Side-chain swaps in a minibinder against an N-acetyltransferase domain

The target is an N-acetyltransferase domain-containing protein from the Microgenomates group.

Target sequence: MLGKIRQVKPGEAGLLRSIRLALVKENPRTFGILYETERRKPLKYFEDDIKKFSGSDSAIFFLEINGQIVGMAKVGRYDKKDLRTGYLSSMGVLKKYQGQGWGEKLLAFRLEWIRKNTKFKRVLMIIVDGNERMTKLAHKHGFSMISRGSFYRIPNTKFELKL

Starting binder sequence: MTREEKLELLLDILEAIIKGQDKANAEGDYELWSKLEDMKFEVMKLINKRGFYPFEAVEEVYKRMKQ

A model of the two together, with the target as the first chain:
Amino acid sequence: MLGKIRQVKPGEAGLLRSIRLALVKENPRTFGILYETERRKPLKYFEDDIKKFSGSDSAIFFLEINGQIVGMAKVGRYDKKDLRTGYLSSMGVLKKYQGQGWGEKLLAFRLEWIRKNTKFKRVLMIIVDGNERMTKLAHKHGFSMISRGSFYRIPNTKFELKL
Amino acid sequence: MTREEKLELLLDILEAIIKGQDKANAEGDYELWSKLEDMKFEVMKLINKRGFYPFEAVEEVYKRMKQ
């Protein structure tokens, strides 16, 4: 399949909402949000989300396969006040397209984007405990575990890649 | 108030916030919707601090709203 990863543009809030809802419906625990919660968000919420992630060191990306949006991922700052620490978040690929290496390609694309566009000295990501595929992928790409934690009592692990 | 009574109070507050957000959406009032979202997050923190699972609490509220 011919696939493309590209940055989300102003005016694409409807597409962003659509892929977010589809991903959350398939796997709410990975995203840490219920479908009923996400579907109640107005379009303006997604417009603001795109604006928020349109800075010099932030972005939202779509995965397109044959012209269809089938995945997404985000990059931004881990902490607003820390200009040196990037954060990888909100990655997902629709189940129909999983197992074809797109998760790794989204990770690699974001790391390259960070190197070209930001001054980050390290990159963090948080992986829900039990997600063996993402954990193995993080290790493969040089991430190391630095701490354990939880989000609303769901256990997770923070991983770090020094750039 | 017992631990269970505190949870029920927080669930009632969550339900009221979500119903308010549905009305704000119907009227196109994004500023109100957004403020209610902030309040919902604070209630979820309280639920978490009390030793309950916030996502299960929100899920329970959605179930009650459908009855």
């Amino acid at each position: 399949m011919l696939g493309k990863i590209r940055q989300v543009k102003p005016g694409e809030a409807g597409l962003l909402r659509s892929i977010r809802l589809a991903l959350v419906k398939e796997n709410p625990r990975t995203f840490g949000i219920l479908y009923e919660t996400e579907r109640r968000k107005p379009l303006k919420y997604f417009e603001d989300d795109i604006k928020k992630f349109s800075g010099s060191d932030s972005a939202i990306f779509f995965l397109e396969i044959n012209g269809q949006i089938v995945g997404m991922a985000k990059v931004g700052r881990y902490d607003k006040k820390d200009l040196r620490t990037g954060y990888l978040s909100s990655m997902g690929v629709l189940k129909k397209y999983q197992g074809q290496g797109w998760g790794e390609k989204l990770l690699a694309f974001r790391l390259e984007w960070i190197r070209k566009n930001t001054k980050f000295k390290r990159v963090l990501m948080i992986i829900v405990d039990g997600n063996e595929r993402m954990t193995k992928l993080a290790h493969k790409h040089g991430f190391s575990m630095i701490s354990r934690g939880s989000f609303y009592r769901i256990p997770n692990t923070k991983f770090e890649l020094k750039l | 108030m017992t631990r269970e009574e505190k949870l029920e109070l927080l669930l009632d507050i969550l339900e009221a916030i979500i119903k308010g957000q549905d009305k704000a959406n119907a009227e196109g009032d994004y500023e109100l919707w957004s403020k209610l979202e902030d309040m919902k997050f604070e209630v979820m923190k309280l639920i978490n601090k009390r030793g309950f699972y916030p996502f299960e609490a929100v899920e329970e509220v959605y179930k009650r709203m459908k009855q």

Every structure and binding outcome here is a computer prediction, not a measurement.

How does F41N affect binding to the target? Predicted binding improves, and this variant becomes the current lead. In the binder's second helix, F41 lies against target Y152, which the smaller asparagine only grazes. The backbone of binder N48 gains a hydrogen bond to target R153, so removing the ring may let this loop settle better.

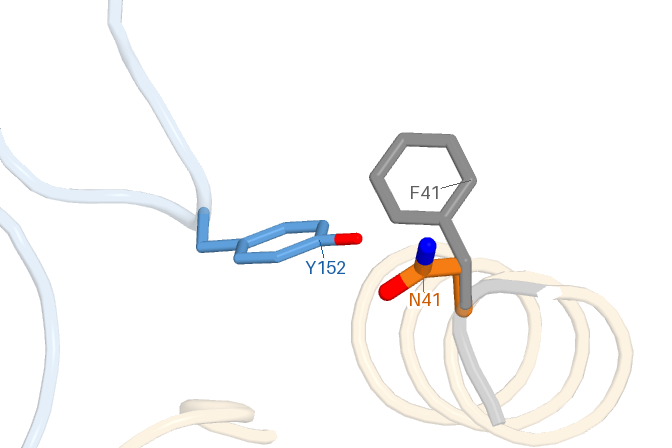
F41N near target Y152, with the old side chain gray, the new one orange and the target blue. The close-ups each come from a single predicted structure, whose polar contacts are dashed; the text follows the consensus of the predictions, so the two can differ.

Do N25Y, Y30Q, W33M and M65H together weaken or strengthen the grip? They weaken it greatly in the prediction, leaving no reliable pose. In the current lead, N25 hydrogen-bonds to the target's R40 backbone, while Y30 and W33 cover target P42 and Y45. Losing both rings probably hurts, though no swap is isolated.

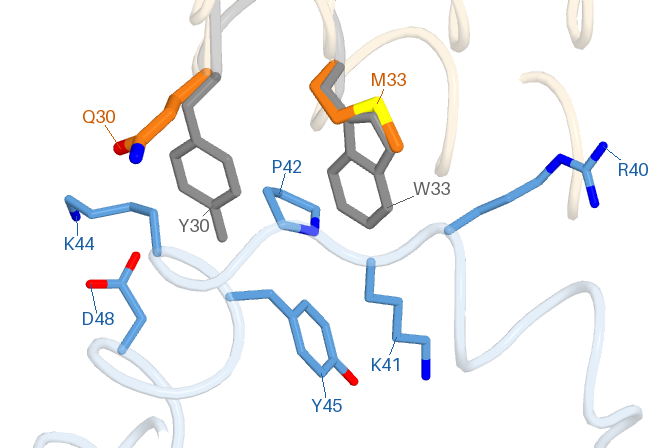
Y30Q and W33M, laid onto the earlier pose, with target R40, K41, P42, K44, Y45 and D48.

Does I18F make the binder stickier? No, it is predicted to be less sticky. I18, in the first helix, brushes target R40. Phenylalanine finds no lasting contact, and binder Y62 loses touch with target L34, suggesting that the extra bulk disturbs nearby packing.

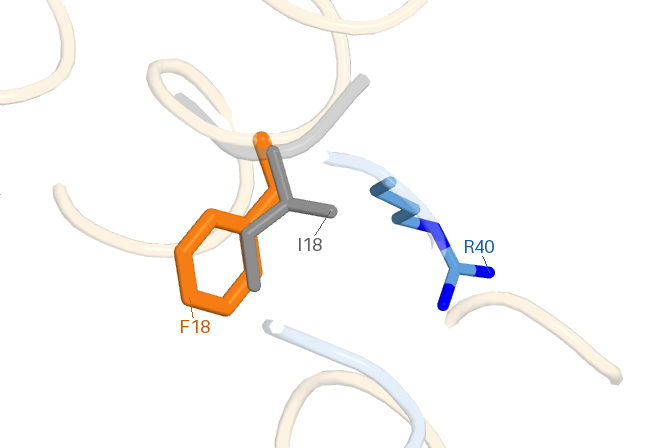
I18F near target R40.

What is the effect of Y30H, F52P and K66E? Predicted binding suffers badly, and the model cannot place the binder with confidence. Histidine may be too short to replace Y30's hydrogen bond to target D48. K66E turns a salt-bridge partner of target E36 into a like charge, and proline constrains a binder loop. Any of these could contribute.

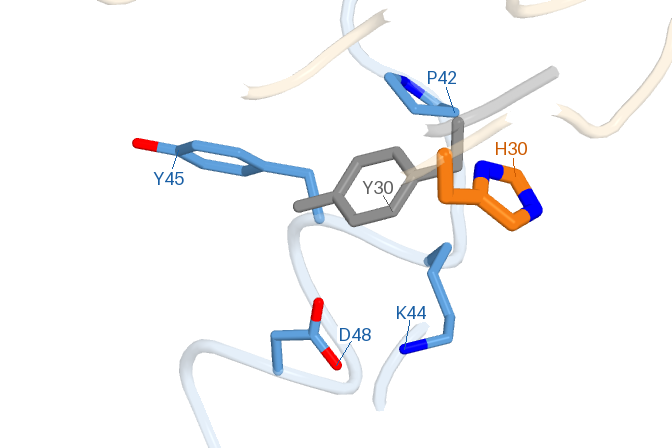
Y30H with target P42, K44, Y45 and D48.

Is the grip weaker or stronger with I18Q, D22Q, N41F and Y62S? It is predicted to be far weaker, with no dependable pose. The variant removes the charge that pairs D22 with target R40, and the Y62 ring that rests on target L34, E36, T37 and R40. It also undoes F41N, so the blame cannot be assigned.

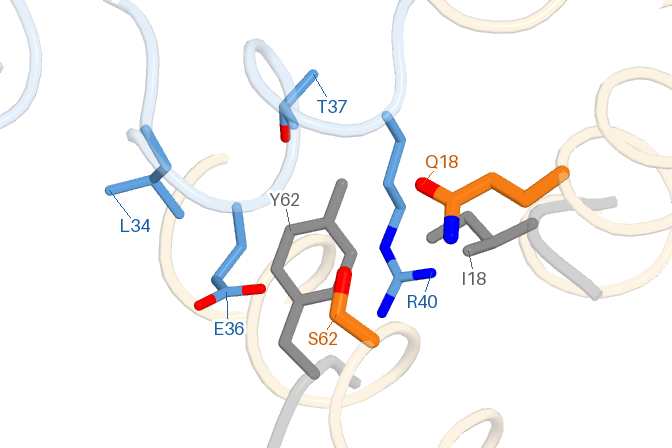
Y62S and I18Q with target L34, E36, T37 and R40.

Do W33Q, E59L and Y62L make it stickier? No, the model finds it much less sticky and settles on no clear pose. Two broad rings disappear, including W33 over target K41, P42 and Y45. Leucine also cannot supply Y62's hydrogen bond to target T37. The share of E59L, beside target L34, is unknown.

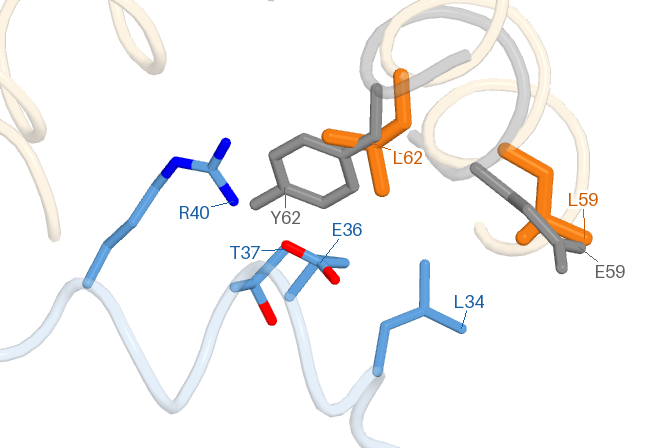
Y62L and E59L with target L34, E36, T37 and R40.

How does binding respond to I18V, K35A and K45D? Predicted binding is essentially unaltered, so the current lead stays. Binder V18 packs against target R40, D45 hydrogen-bonds to target Y152, and position 35 remains out of contact. Binder W33 gains a hydrogen bond to the R40 backbone, but N25 leaves target P42. Gains and losses may cancel.

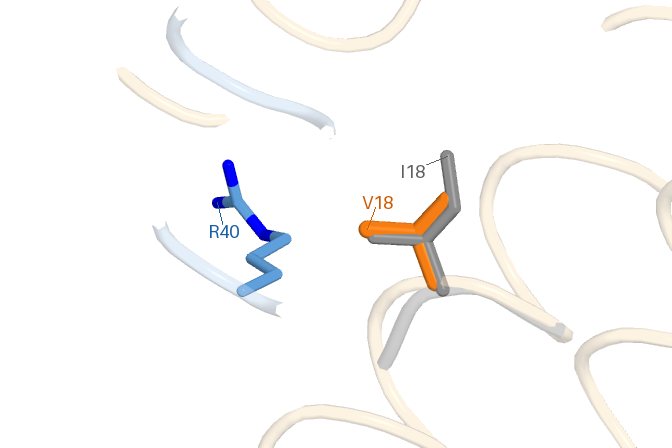
I18V beside target R40.

Does Y62S alone loosen or tighten the grip? It loosens it, according to the model. This third-helix tyrosine spans target L34, E36, T37 and R40 and hydrogen-bonds to T37, whereas serine reaches only E36. New contacts from binder W33 and F55 apparently cannot replace the ring.

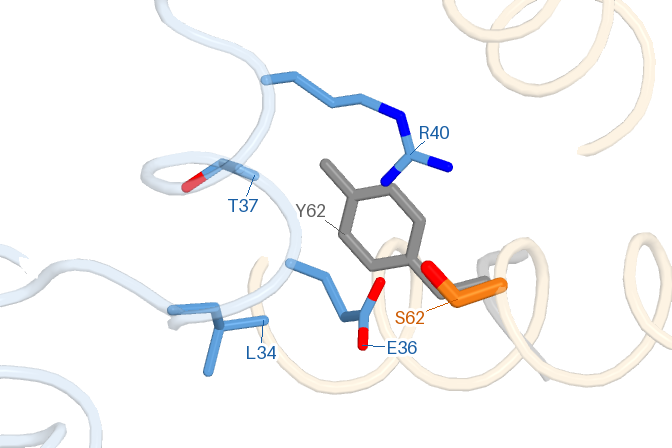
Y62S with target L34, E36, T37 and R40.

Is the binder stickier with D22L, N41F and E59Y? No, it is predicted to be far less sticky, and its placement is uncertain. Leucine cannot form D22's salt bridge with target R40, phenylalanine returns at binder position 41, and tyrosine may crowd target L34. Their effects cannot be separated.

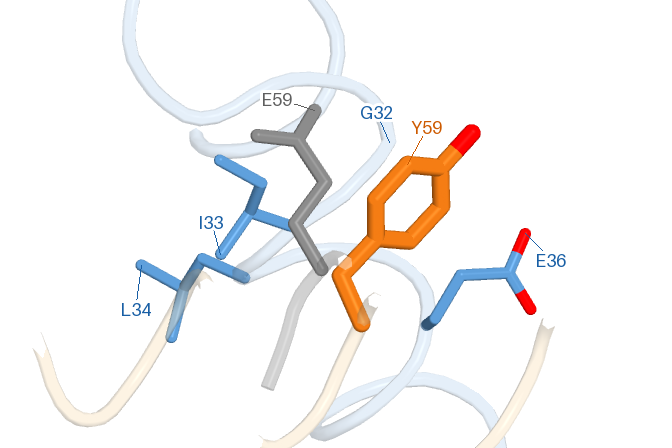
E59Y with target G32, I33, L34 and E36.

What does P54A do to binding? Predicted binding suffers. P54, at the start of the third helix, rests on target Y152, and alanine loses that contact. Binder N48 also lets go of target Y152 and R153, suggesting that the rigid proline helps hold this corner in shape.

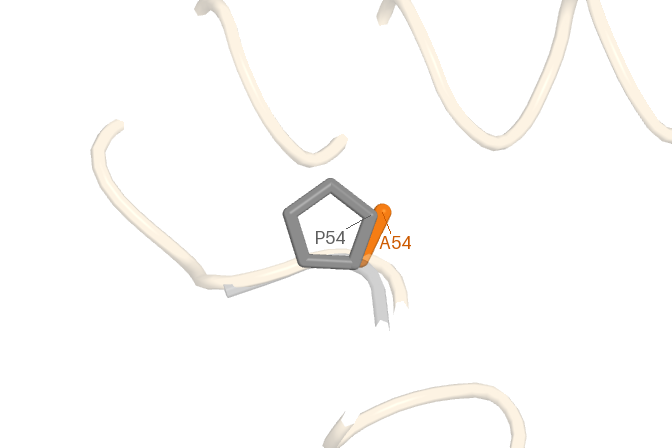
P54A, with the old binder laid onto the new pose and no target residue near enough to draw.

Do D22E, N48H and Y53H weaken or strengthen the hold? They weaken the modelled hold greatly. Binder E22 keeps the charge but loses the salt bridge to target R40, so length seems to matter. Binder N25 loses target R40 and P42. Both histidines contact target Y152, but give up their predecessors' contacts with R153, and a new backbone bond from binder G51 to R153 does not appear to compensate.

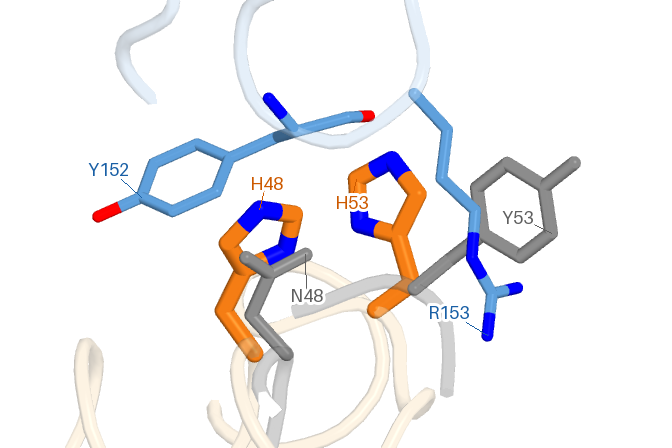
N48H and Y53H with target Y152 and R153.

Does D22S by itself make the binder stickier? No, less sticky in the prediction. The short, neutral serine loses the salt bridge to target R40. Binder Y62 and K66 also lose target L34 and E36, respectively, so the first-helix aspartate probably steadies the wider interface.

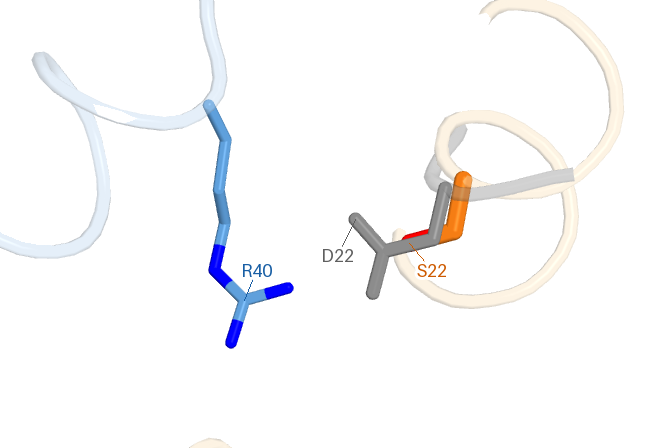
D22S near target R40.

How do N41D, N48S and M65P affect binding? Predicted binding suffers severely. Binder D41 still skims target Y152, while S48 makes only faint contact with Y152 and R153. Proline may distort the third helix, which would fit binder Y62 losing its packing against target L34 and T37.

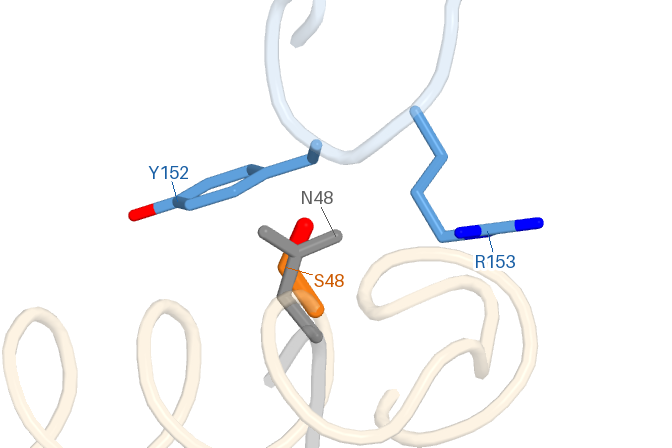
N48S with target Y152 and R153.

Would D22F, Y30W, M44G and N48Q weaken or strengthen the grip? The predicted grip is much weaker, and no convincing pose emerges. The acid facing target R40 is gone, as is the hydroxyl facing target D48. Glycine removes M44's packing on target Y152 and may loosen the second helix. No single cause stands out.

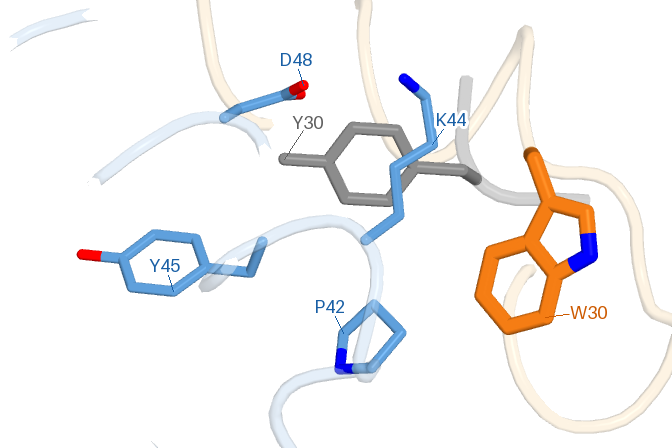
Y30W with target P42, K44, Y45 and D48.

Do F55L, V58L and E59A make it stickier? Yes, it is predicted to be stickier, and all three third-helix swaps enter the current lead. Binder L55 keeps target G32 and Y152 but drops F151 and I154. L58 still packs on target L34, which A59 hardly reaches. The leucines may fit this nonpolar patch better, though the contacts do not explain the gain.

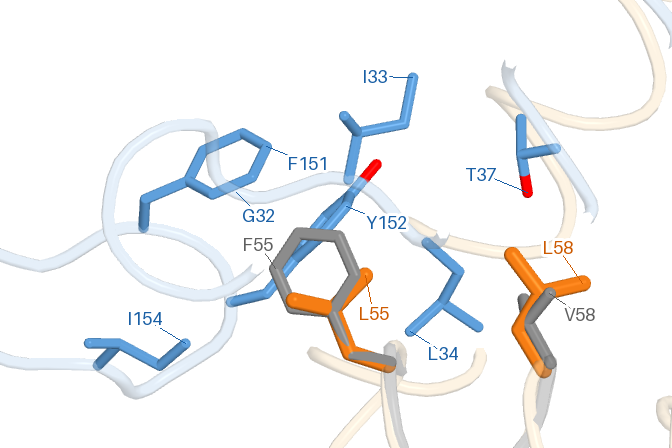
F55L and V58L with target G32, I33, L34, T37, F151, Y152 and I154.

What effect do W33Y, M44V and F52M have? Predicted binding falls sharply. Binder Y33 keeps target K41 and P42 but misses Y45, which the larger tryptophan reaches. V44 still meets target Y152, M52 makes no lasting contact, and binder L58 loses target L34. The smaller ring is one plausible cause among several.

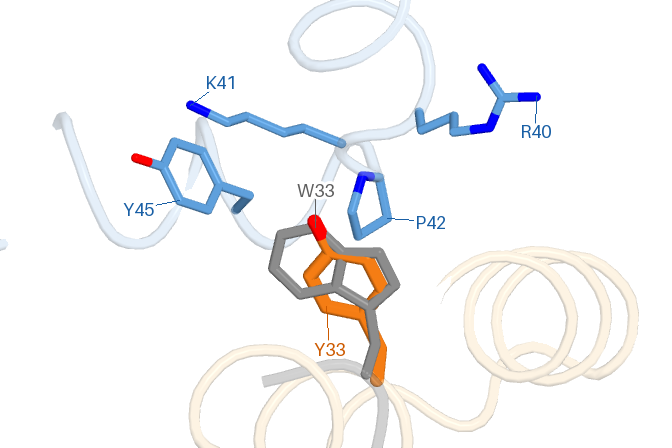
W33Y with target R40, K41, P42 and Y45.

Is the grip weaker or stronger with L11K, D38K, K45D and K66A? Stronger, the model predicts, and this becomes the current lead. Binder D45 hydrogen-bonds to target Y152, and W33 gains packing and a backbone hydrogen bond at target R40. Positions 11 and 38 make no lasting contact, and A66 gives up the salt bridge to target E36. K45D also appeared in a neutral variant, so it cannot take the credit alone.

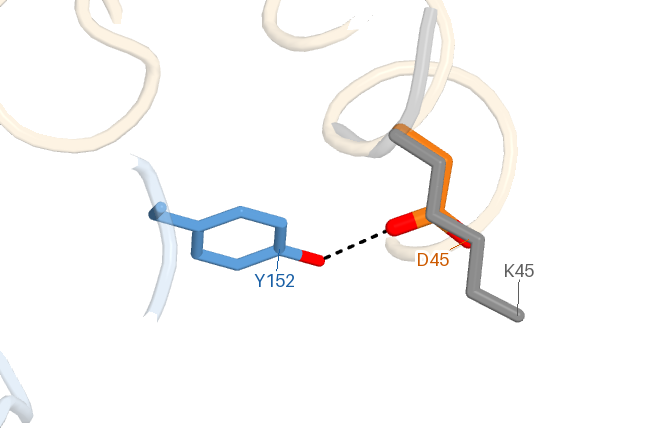
K45D beside target Y152.

Are D22S, Y30H, Y53F and L58Y a stickier combination? No, predicted stickiness drops steeply, with no trustworthy pose. D22S already hurts alone. The other swaps alter the binder side chains that meet target D48, R153 and L34, and may add to the damage.

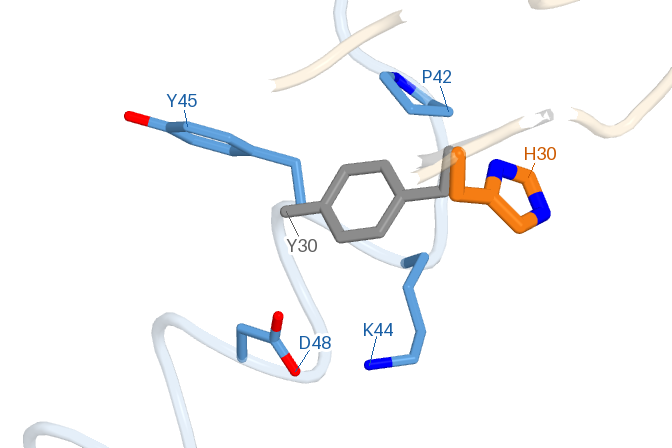
Y30H, laid onto the earlier pose, with target P42, K44, Y45 and D48.

Which design comes out best overall? It carries L11K, D38K, F41N, K45D, F55L, V58L, E59A and K66A, and is predicted to bind far better than the start, with a confidently modelled interface.

Final binder sequence: MTREEKLELLKDILEAIIKGQDKANAEGDYELWSKLEKMKNEVMDLINKRGFYPLEALAEVYKRMAQ

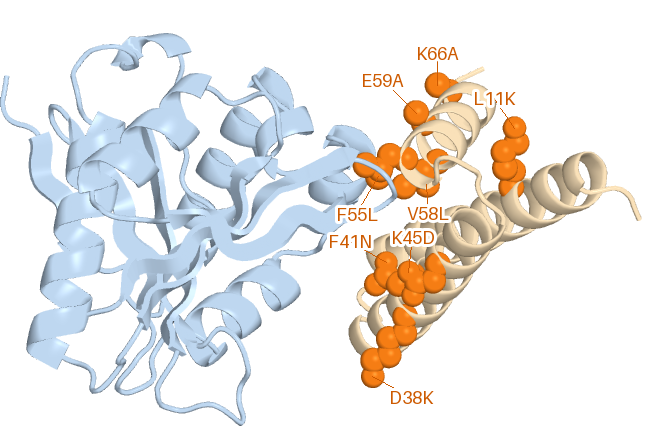
The final complex, with the target pale blue, the binder pale orange and the changed side chains as orange spheres.

What does this target want from a binder? Around target R40, the predictions favor aspartate at binder position 22 for the salt bridge, asparagine at 25 for a hydrogen bond to the backbone, and tyrosine at 62, which also covers target L34, E36 and T37. They favor binder Y30 and W33 over target P42 and Y45, with Y30 bonding to D48, though these rings were changed only alongside other swaps.

Around target Y152 and R153, the predictions favor proline at binder position 54 and asparagine over phenylalanine at 41, with M44, D45, N48 and Y53 completing the patch. Leucines at 55 and 58 suit the nonpolar surface formed by target Y152, I154 and L34, while the salt bridge from binder K66 appears dispensable. The computed results argue against replacing binder D22 or P54, shrinking the rings at 30, 33 and 62, or putting a bulky ring at 18.